The target is a C-type lectin domain-containing protein from Unidentata, and the sequence used may cover only one domain. Its site is formed mostly by loops, with a few strand residues, and is approached by a helical minibinder of 84 residues.

Target sequence: MNQGNCYHVLETQESWNASQNRCLSLGATLAVFGDLEKLIGAMTVREPFNHWIGLHRSSEERWKWPDGTLFKNNFEVEGDGGCAYVKDRAVSSANCAVWKEGLCSLKGLMNHKLCRTT

Starting binder sequence: MSEEKVRKIAERAYRRLRELGLLEGGPSLEEMEKIARLGLKYRLSQDREDEKKFVNRVTENYSQDMADKIFELVREALIEVLKE

Folding the sequences together gives this model.
Amino acid sequence: MNQGNCYHVLETQESWNASQNRCLSLGATLAVFGDLEKLIGAMTVREPFNHWIGLHRSSEERWKWPDGTLFKNNFEVEGDGGCAYVKDRAVSSANCAVWKEGLCSLKGLMNHKLCRTT
Amino acid sequence: MSEEKVRKIAERAYRRLRELGLLEGGPSLEEMEKIARLGLKYRLSQDREDEKKFVNRVTENYSQDMADKIFELVREALIEVLKE
């Protein structure tokens, strides 16, 4: 379990926006993280590992996290899409309207199994 | 690939597009079948190449607003047909 962050995999394949809204309804957002290797290490992943994360952008804009914070380019995001996802051990991008299982992150919920979802 | 399911998915998505009054600038039923076939393959495989084929088929042929509607309607139809 990452310090200060817990992760929960949504079980439905939805657009980026729908996934973000579902994370928000659980008191979370689509995943925000600084270290991809720690994220992968903290997750028990099903095959294939293929999940929306919180990075998104408008055309030609810089990547932003759900709270509007600019992405620091501390890892590479492949592809030309407007919404980012983690596949296997890399971050790629896709059209925001296609369907993937979302990965939610919850700050400060260290006292439950995977991460308490409310 | 079940062609019966592809046809059902396409017919439902096309019917919904028609009900919304969005046929102008949208896919014919025949085109919706091609889109549904790619969408079903992508849904089942979750493979990057299948995703690209599905996405490109739609985004290269339709406006962004229409493409977004197509993705939504095909997803909804897929869920319904796969539950049957």

None of these binders has been made or assayed, so all structures and binding effects are predictions. Each round edits the parent, meaning the best binder so far, and is compared with it.

Round 1 makes Gln46Leu in a binder loop, where the glutamine hydrogen-bonds to target Asn50. The edit is predicted to impair binding. No reliable pose emerges, possibly because leucine cannot supply a polar contact here.

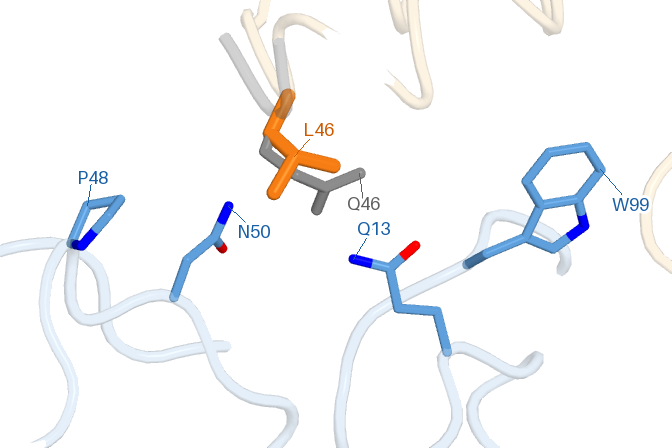
Gln46Leu, with the old side chain gray, the new one orange, and target Gln13, Pro48, Asn50 and Trp99 blue. Throughout, dashed lines are the polar contacts of just the one model drawn; the text goes by what most predictions agree on, which may be fewer bonds.

In round 2, Tyr42Glu replaces a helix 2 tyrosine that rests against target Val98 and Trp99 and hydrogen-bonds to the Trp99 backbone. The variant underperforms in silico. Its placement is uncertain, and a short, charged side chain probably covers this nonpolar patch poorly.

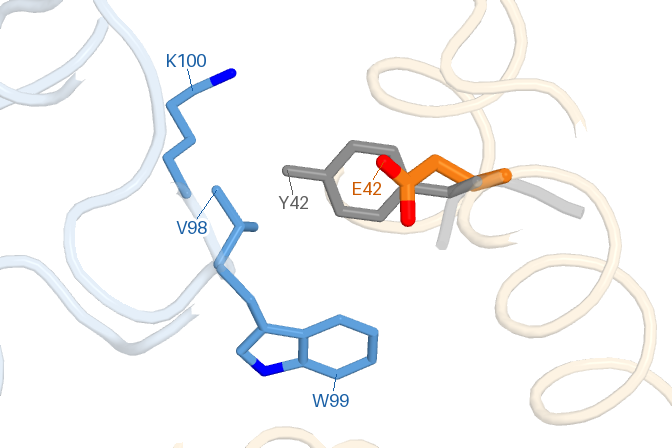
Tyr42Glu beside target Val98, Trp99 and Lys100.

Round 3 tests Gln46Arg, again replacing the partner of target Asn50. This is predicted to be beneficial, and the variant becomes the parent. The pose shifts, and the arginine forms a salt bridge with target Glu101, which appears to outweigh the nearby positive charge of the target's own Arg46. Binder Tyr42 and Arg48 gain contacts, while Val55 leaves target Asn95.

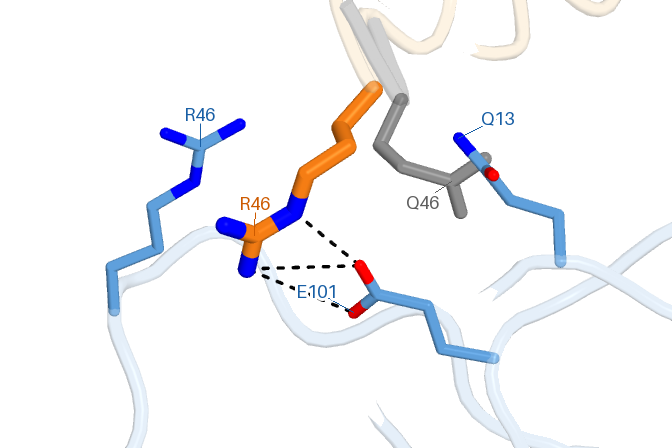
Gln46Arg with target Gln13, Arg46 and Glu101.

Round 4 exchanges that Glu101-bridging arginine through Arg46Pro. The edit is predicted to be strongly deleterious. No dependable complex results; proline lacks the charge and may also distort the loop.

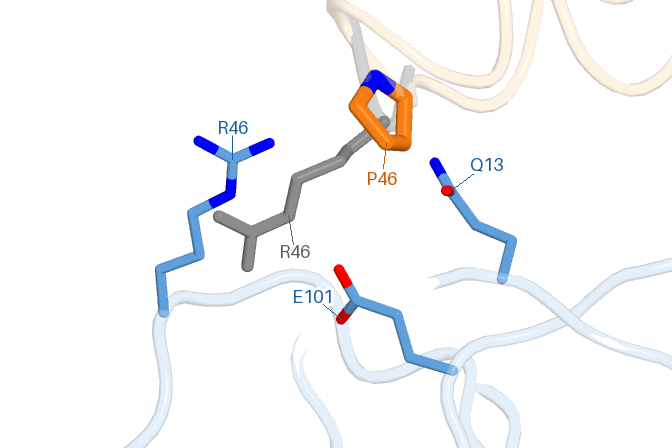
Arg46Pro near target Gln13, Arg46 and Glu101.

Round 5 applies Tyr42Phe/Arg43Gln to helix 2. Both original residues hydrogen-bond to target Gln13, and Tyr42 still engages target Trp99. The pair is predicted to impair binding severely, leaving the pose unresolved. Losing the tyrosine hydroxyl's bond to the Trp99 backbone is a plausible cause, although neither edit is isolated.

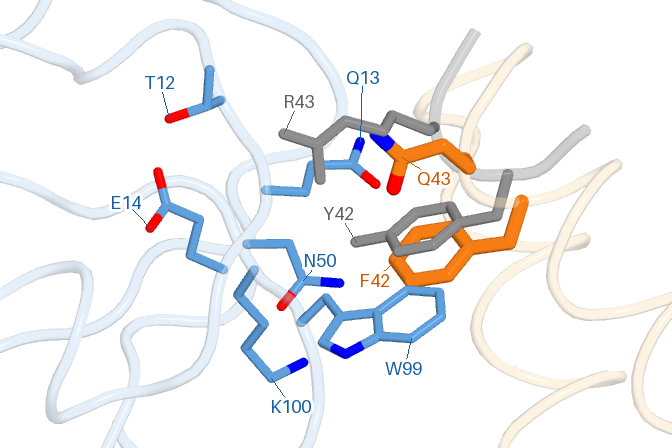
Tyr42Phe/Arg43Gln among target residues including Gln13 and Trp99.

In round 6, Phe71Leu alters a helix 4 residue that lies against target Ala97 and Val98 and hydrogen-bonds through its backbone to target Trp99. The variant underperforms markedly in silico. It cannot be placed reliably, perhaps because leucine does not reproduce the ring's broad contact.

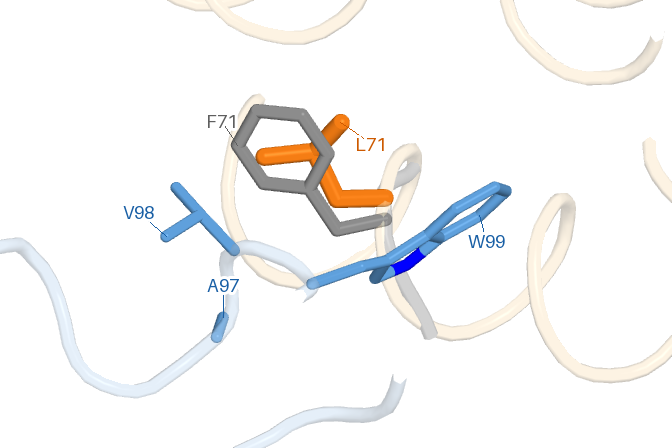
Phe71Leu facing target Ala97, Val98 and Trp99.

Round 7 introduces Tyr42Leu/Glu51Gln. The tyrosine contacts target Gln13 and Trp99, while the helix 3 glutamate hydrogen-bonds to target Asn50 and pairs with Lys100. Binding is predicted to be greatly impaired. No clear pose remains, and the lost ring, hydroxyl or salt bridge could each contribute.

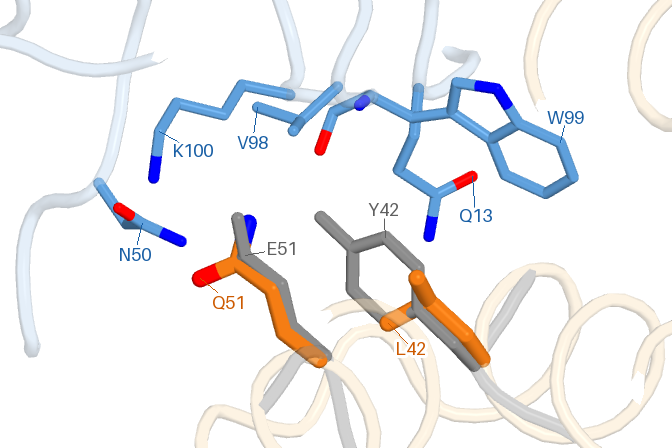
Tyr42Leu/Glu51Gln with target Gln13, Asn50, Val98, Trp99 and Lys100.

Round 8 uses Phe71Met to replace the ring over target Ala97 and Val98 with a flexible chain. A strongly deleterious effect is predicted. The complex is again ill-defined, suggesting that hydrophobicity alone is insufficient at this position.

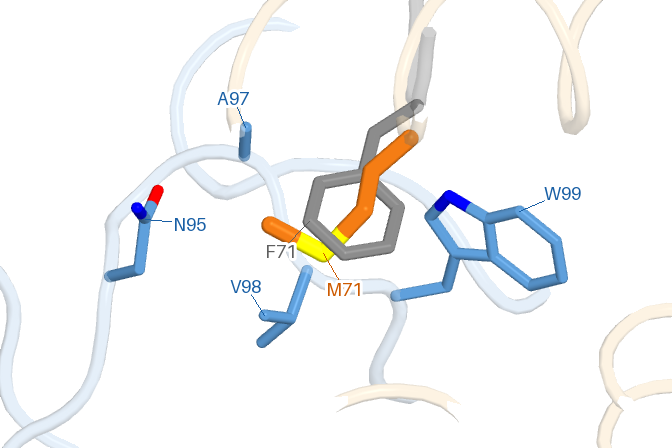
Phe71Met beside target Asn95, Ala97, Val98 and Trp99.

In round 9, Arg43Phe/Glu51Gln changes the arginine bonded to target Gln13 and the glutamate that meets target Asn50 and Lys100. The variant underperforms by a wide margin in silico, with no trustworthy pose. Both variants carrying Glu51Gln fare badly, which hints that the charge matters but does not isolate it.

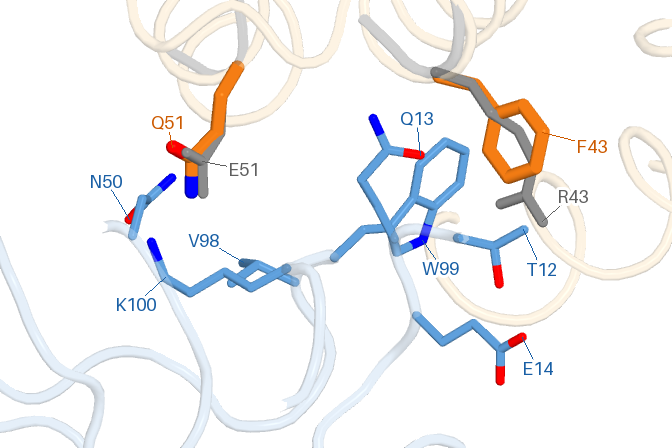
Arg43Phe/Glu51Gln near target residues including Gln13, Asn50 and Lys100.

Round 10 makes Tyr42His/Asp68Glu. The tyrosine lies against target Gln13 and Trp99; the helix 4 aspartate hydrogen-bonds to target Asn95 and touches Ala97. Together the edits are predicted to be highly deleterious. The pose is indeterminate, but histidine may fall short of the Trp99 backbone, or the longer glutamate may fit poorly.

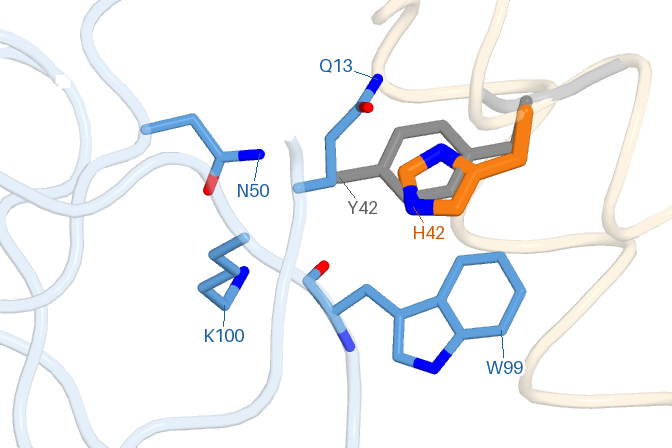
Tyr42His with target Gln13, Asn50, Trp99 and Lys100.

Round 11 reverses the charge paired with target Glu101 through Arg46Glu. This is predicted to impair binding sharply. No convincing pose is found, consistent with repulsion from Glu101 that target Arg46 does not offset.

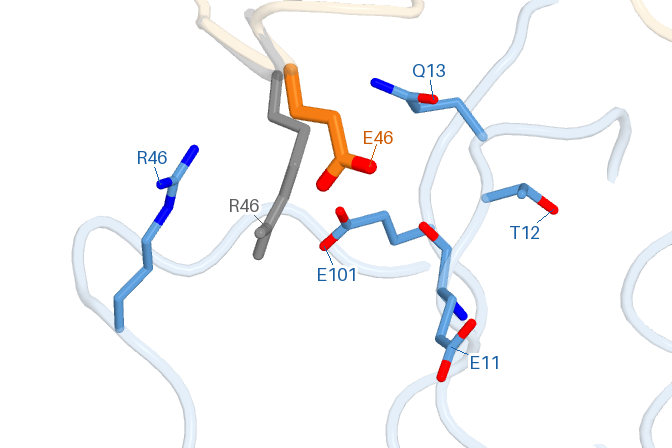
Arg46Glu among target residues including Glu11, Arg46 and Glu101.

In round 12, Arg48Ile replaces a helix 3 arginine that touches target Pro48, hydrogen-bonds to the Phe49 backbone and pairs with Asp88. The edit is predicted to be deleterious. The binder's position becomes uncertain, plausibly because isoleucine can make neither polar interaction.

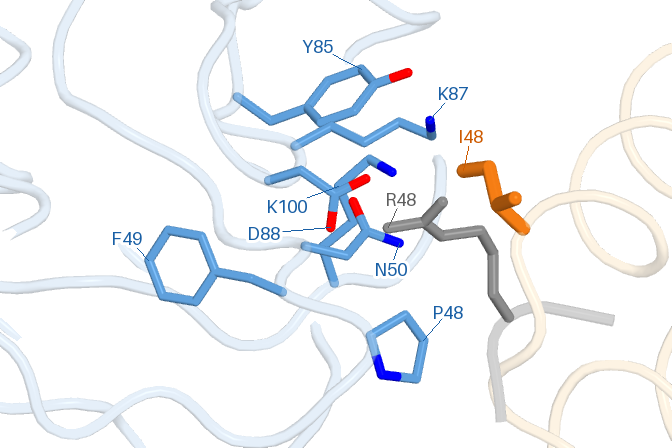
Arg48Ile near target residues including Pro48, Phe49 and Asp88.

Round 13 tests Arg43Tyr/Leu78Ile. The arginine hydrogen-bonds to target Gln13, and the helix 4 leucine rests on target Trp99. The variant outperforms the parent in silico, and both edits are carried forward. Tyr43 keeps the hydrogen bond from its own backbone and lies against Gln13 and Trp99, while Ile78 maintains the Trp99 contact. Binder Tyr42 and Glu51 now touch target Val98, although Tyr42 stops packing against Gln13 and Arg48 leaves target Pro48 and Phe49. Fuller enclosure of Trp99 may explain the gain, but neither edit can be credited alone.

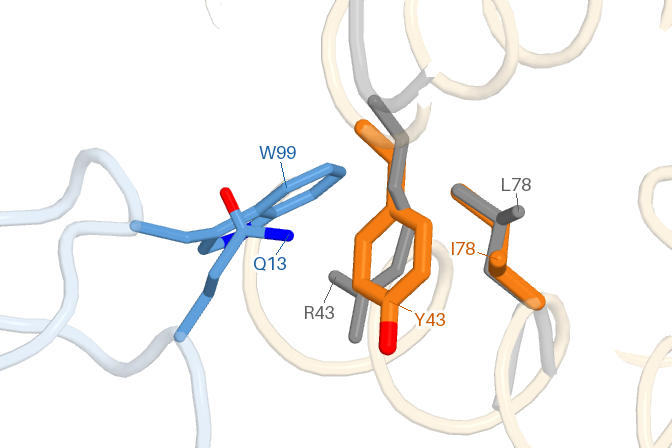
Arg43Tyr/Leu78Ile with target Gln13 and Trp99.

Round 14 introduces Gly39Trp in helix 2, where the glycine only grazes target Trp99. The variant underperforms heavily in silico. It has no well-defined pose, probably because the bulky indole crowds the space that Trp99 occupies.

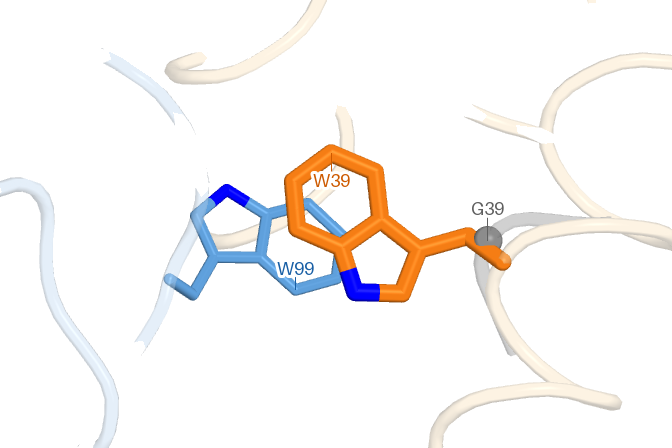
Gly39Trp beside target Trp99.

In round 15, Arg75Tyr changes a helix 4 arginine that hydrogen-bonds to the target Gln13 backbone, lies along Glu14 and Trp99, and forms a salt bridge with Glu14. The edit is predicted to be roughly neutral and is not retained. Tyrosine preserves these contacts except the salt bridge. Binder Tyr42 leaves target Val98, while new polar contacts from binder Arg46, Arg48 and Glu51 may offset the losses.

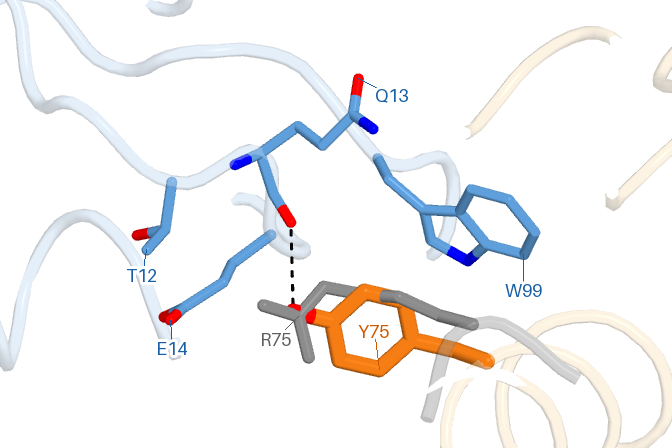
Arg75Tyr with target Thr12, Gln13, Glu14 and Trp99.

Round 16 makes Phe54Leu in helix 3, where the phenylalanine abuts target Trp99. This is predicted to improve binding greatly, and the variant becomes the parent. Leucine touches the same tryptophan, so the contacts do not explain the gain; a smaller side chain may simply fit better.

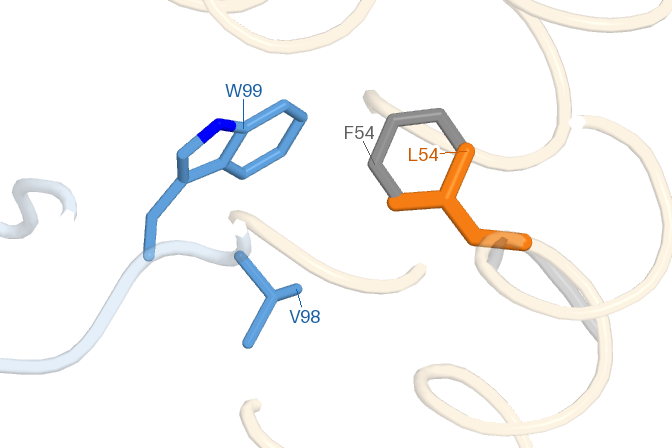
Phe54Leu facing target Val98 and Trp99.

The best design overall carries Arg43Tyr/Gln46Arg/Phe54Leu/Leu78Ile. It far outperforms the starting binder in silico, and its interface is predicted with confidence.

Final binder sequence: MSEEKVRKIAERAYRRLRELGLLEGGPSLEEMEKIARLGLKYYLSRDREDEKKLVNRVTENYSQDMADKIFELVREAIIEVLKE

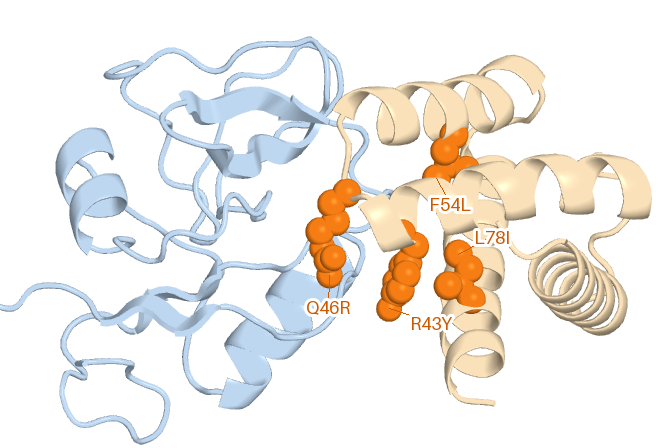
The final complex, with the target pale blue, the binder pale orange, and side chains that differ from the start as orange spheres.

The predictions favor a binder that surrounds target Trp99 with a fitted, largely nonpolar pocket, built here from Tyr42, Tyr43, Leu54, Val74 and Ile78. Binder position 42 is best served by tyrosine, which offers both a ring and a hydrogen bond to the target backbone. Aromatic preference depends on position: phenylalanine is favored at 71, against target Ala97, but leucine at 54.

Around this pocket, the favored design pairs binder Arg46 with target Glu101 and binder Glu51 with target Lys100, although the latter is edited only in combination. Binder position 75 accepts arginine or tyrosine, both able to reach the target Gln13 backbone. On the binder, the predictions argue against leucine, proline or glutamate at 46, isoleucine at 48, replacing Tyr42, removing the ring at 71, and crowding the pocket with tryptophan at 39.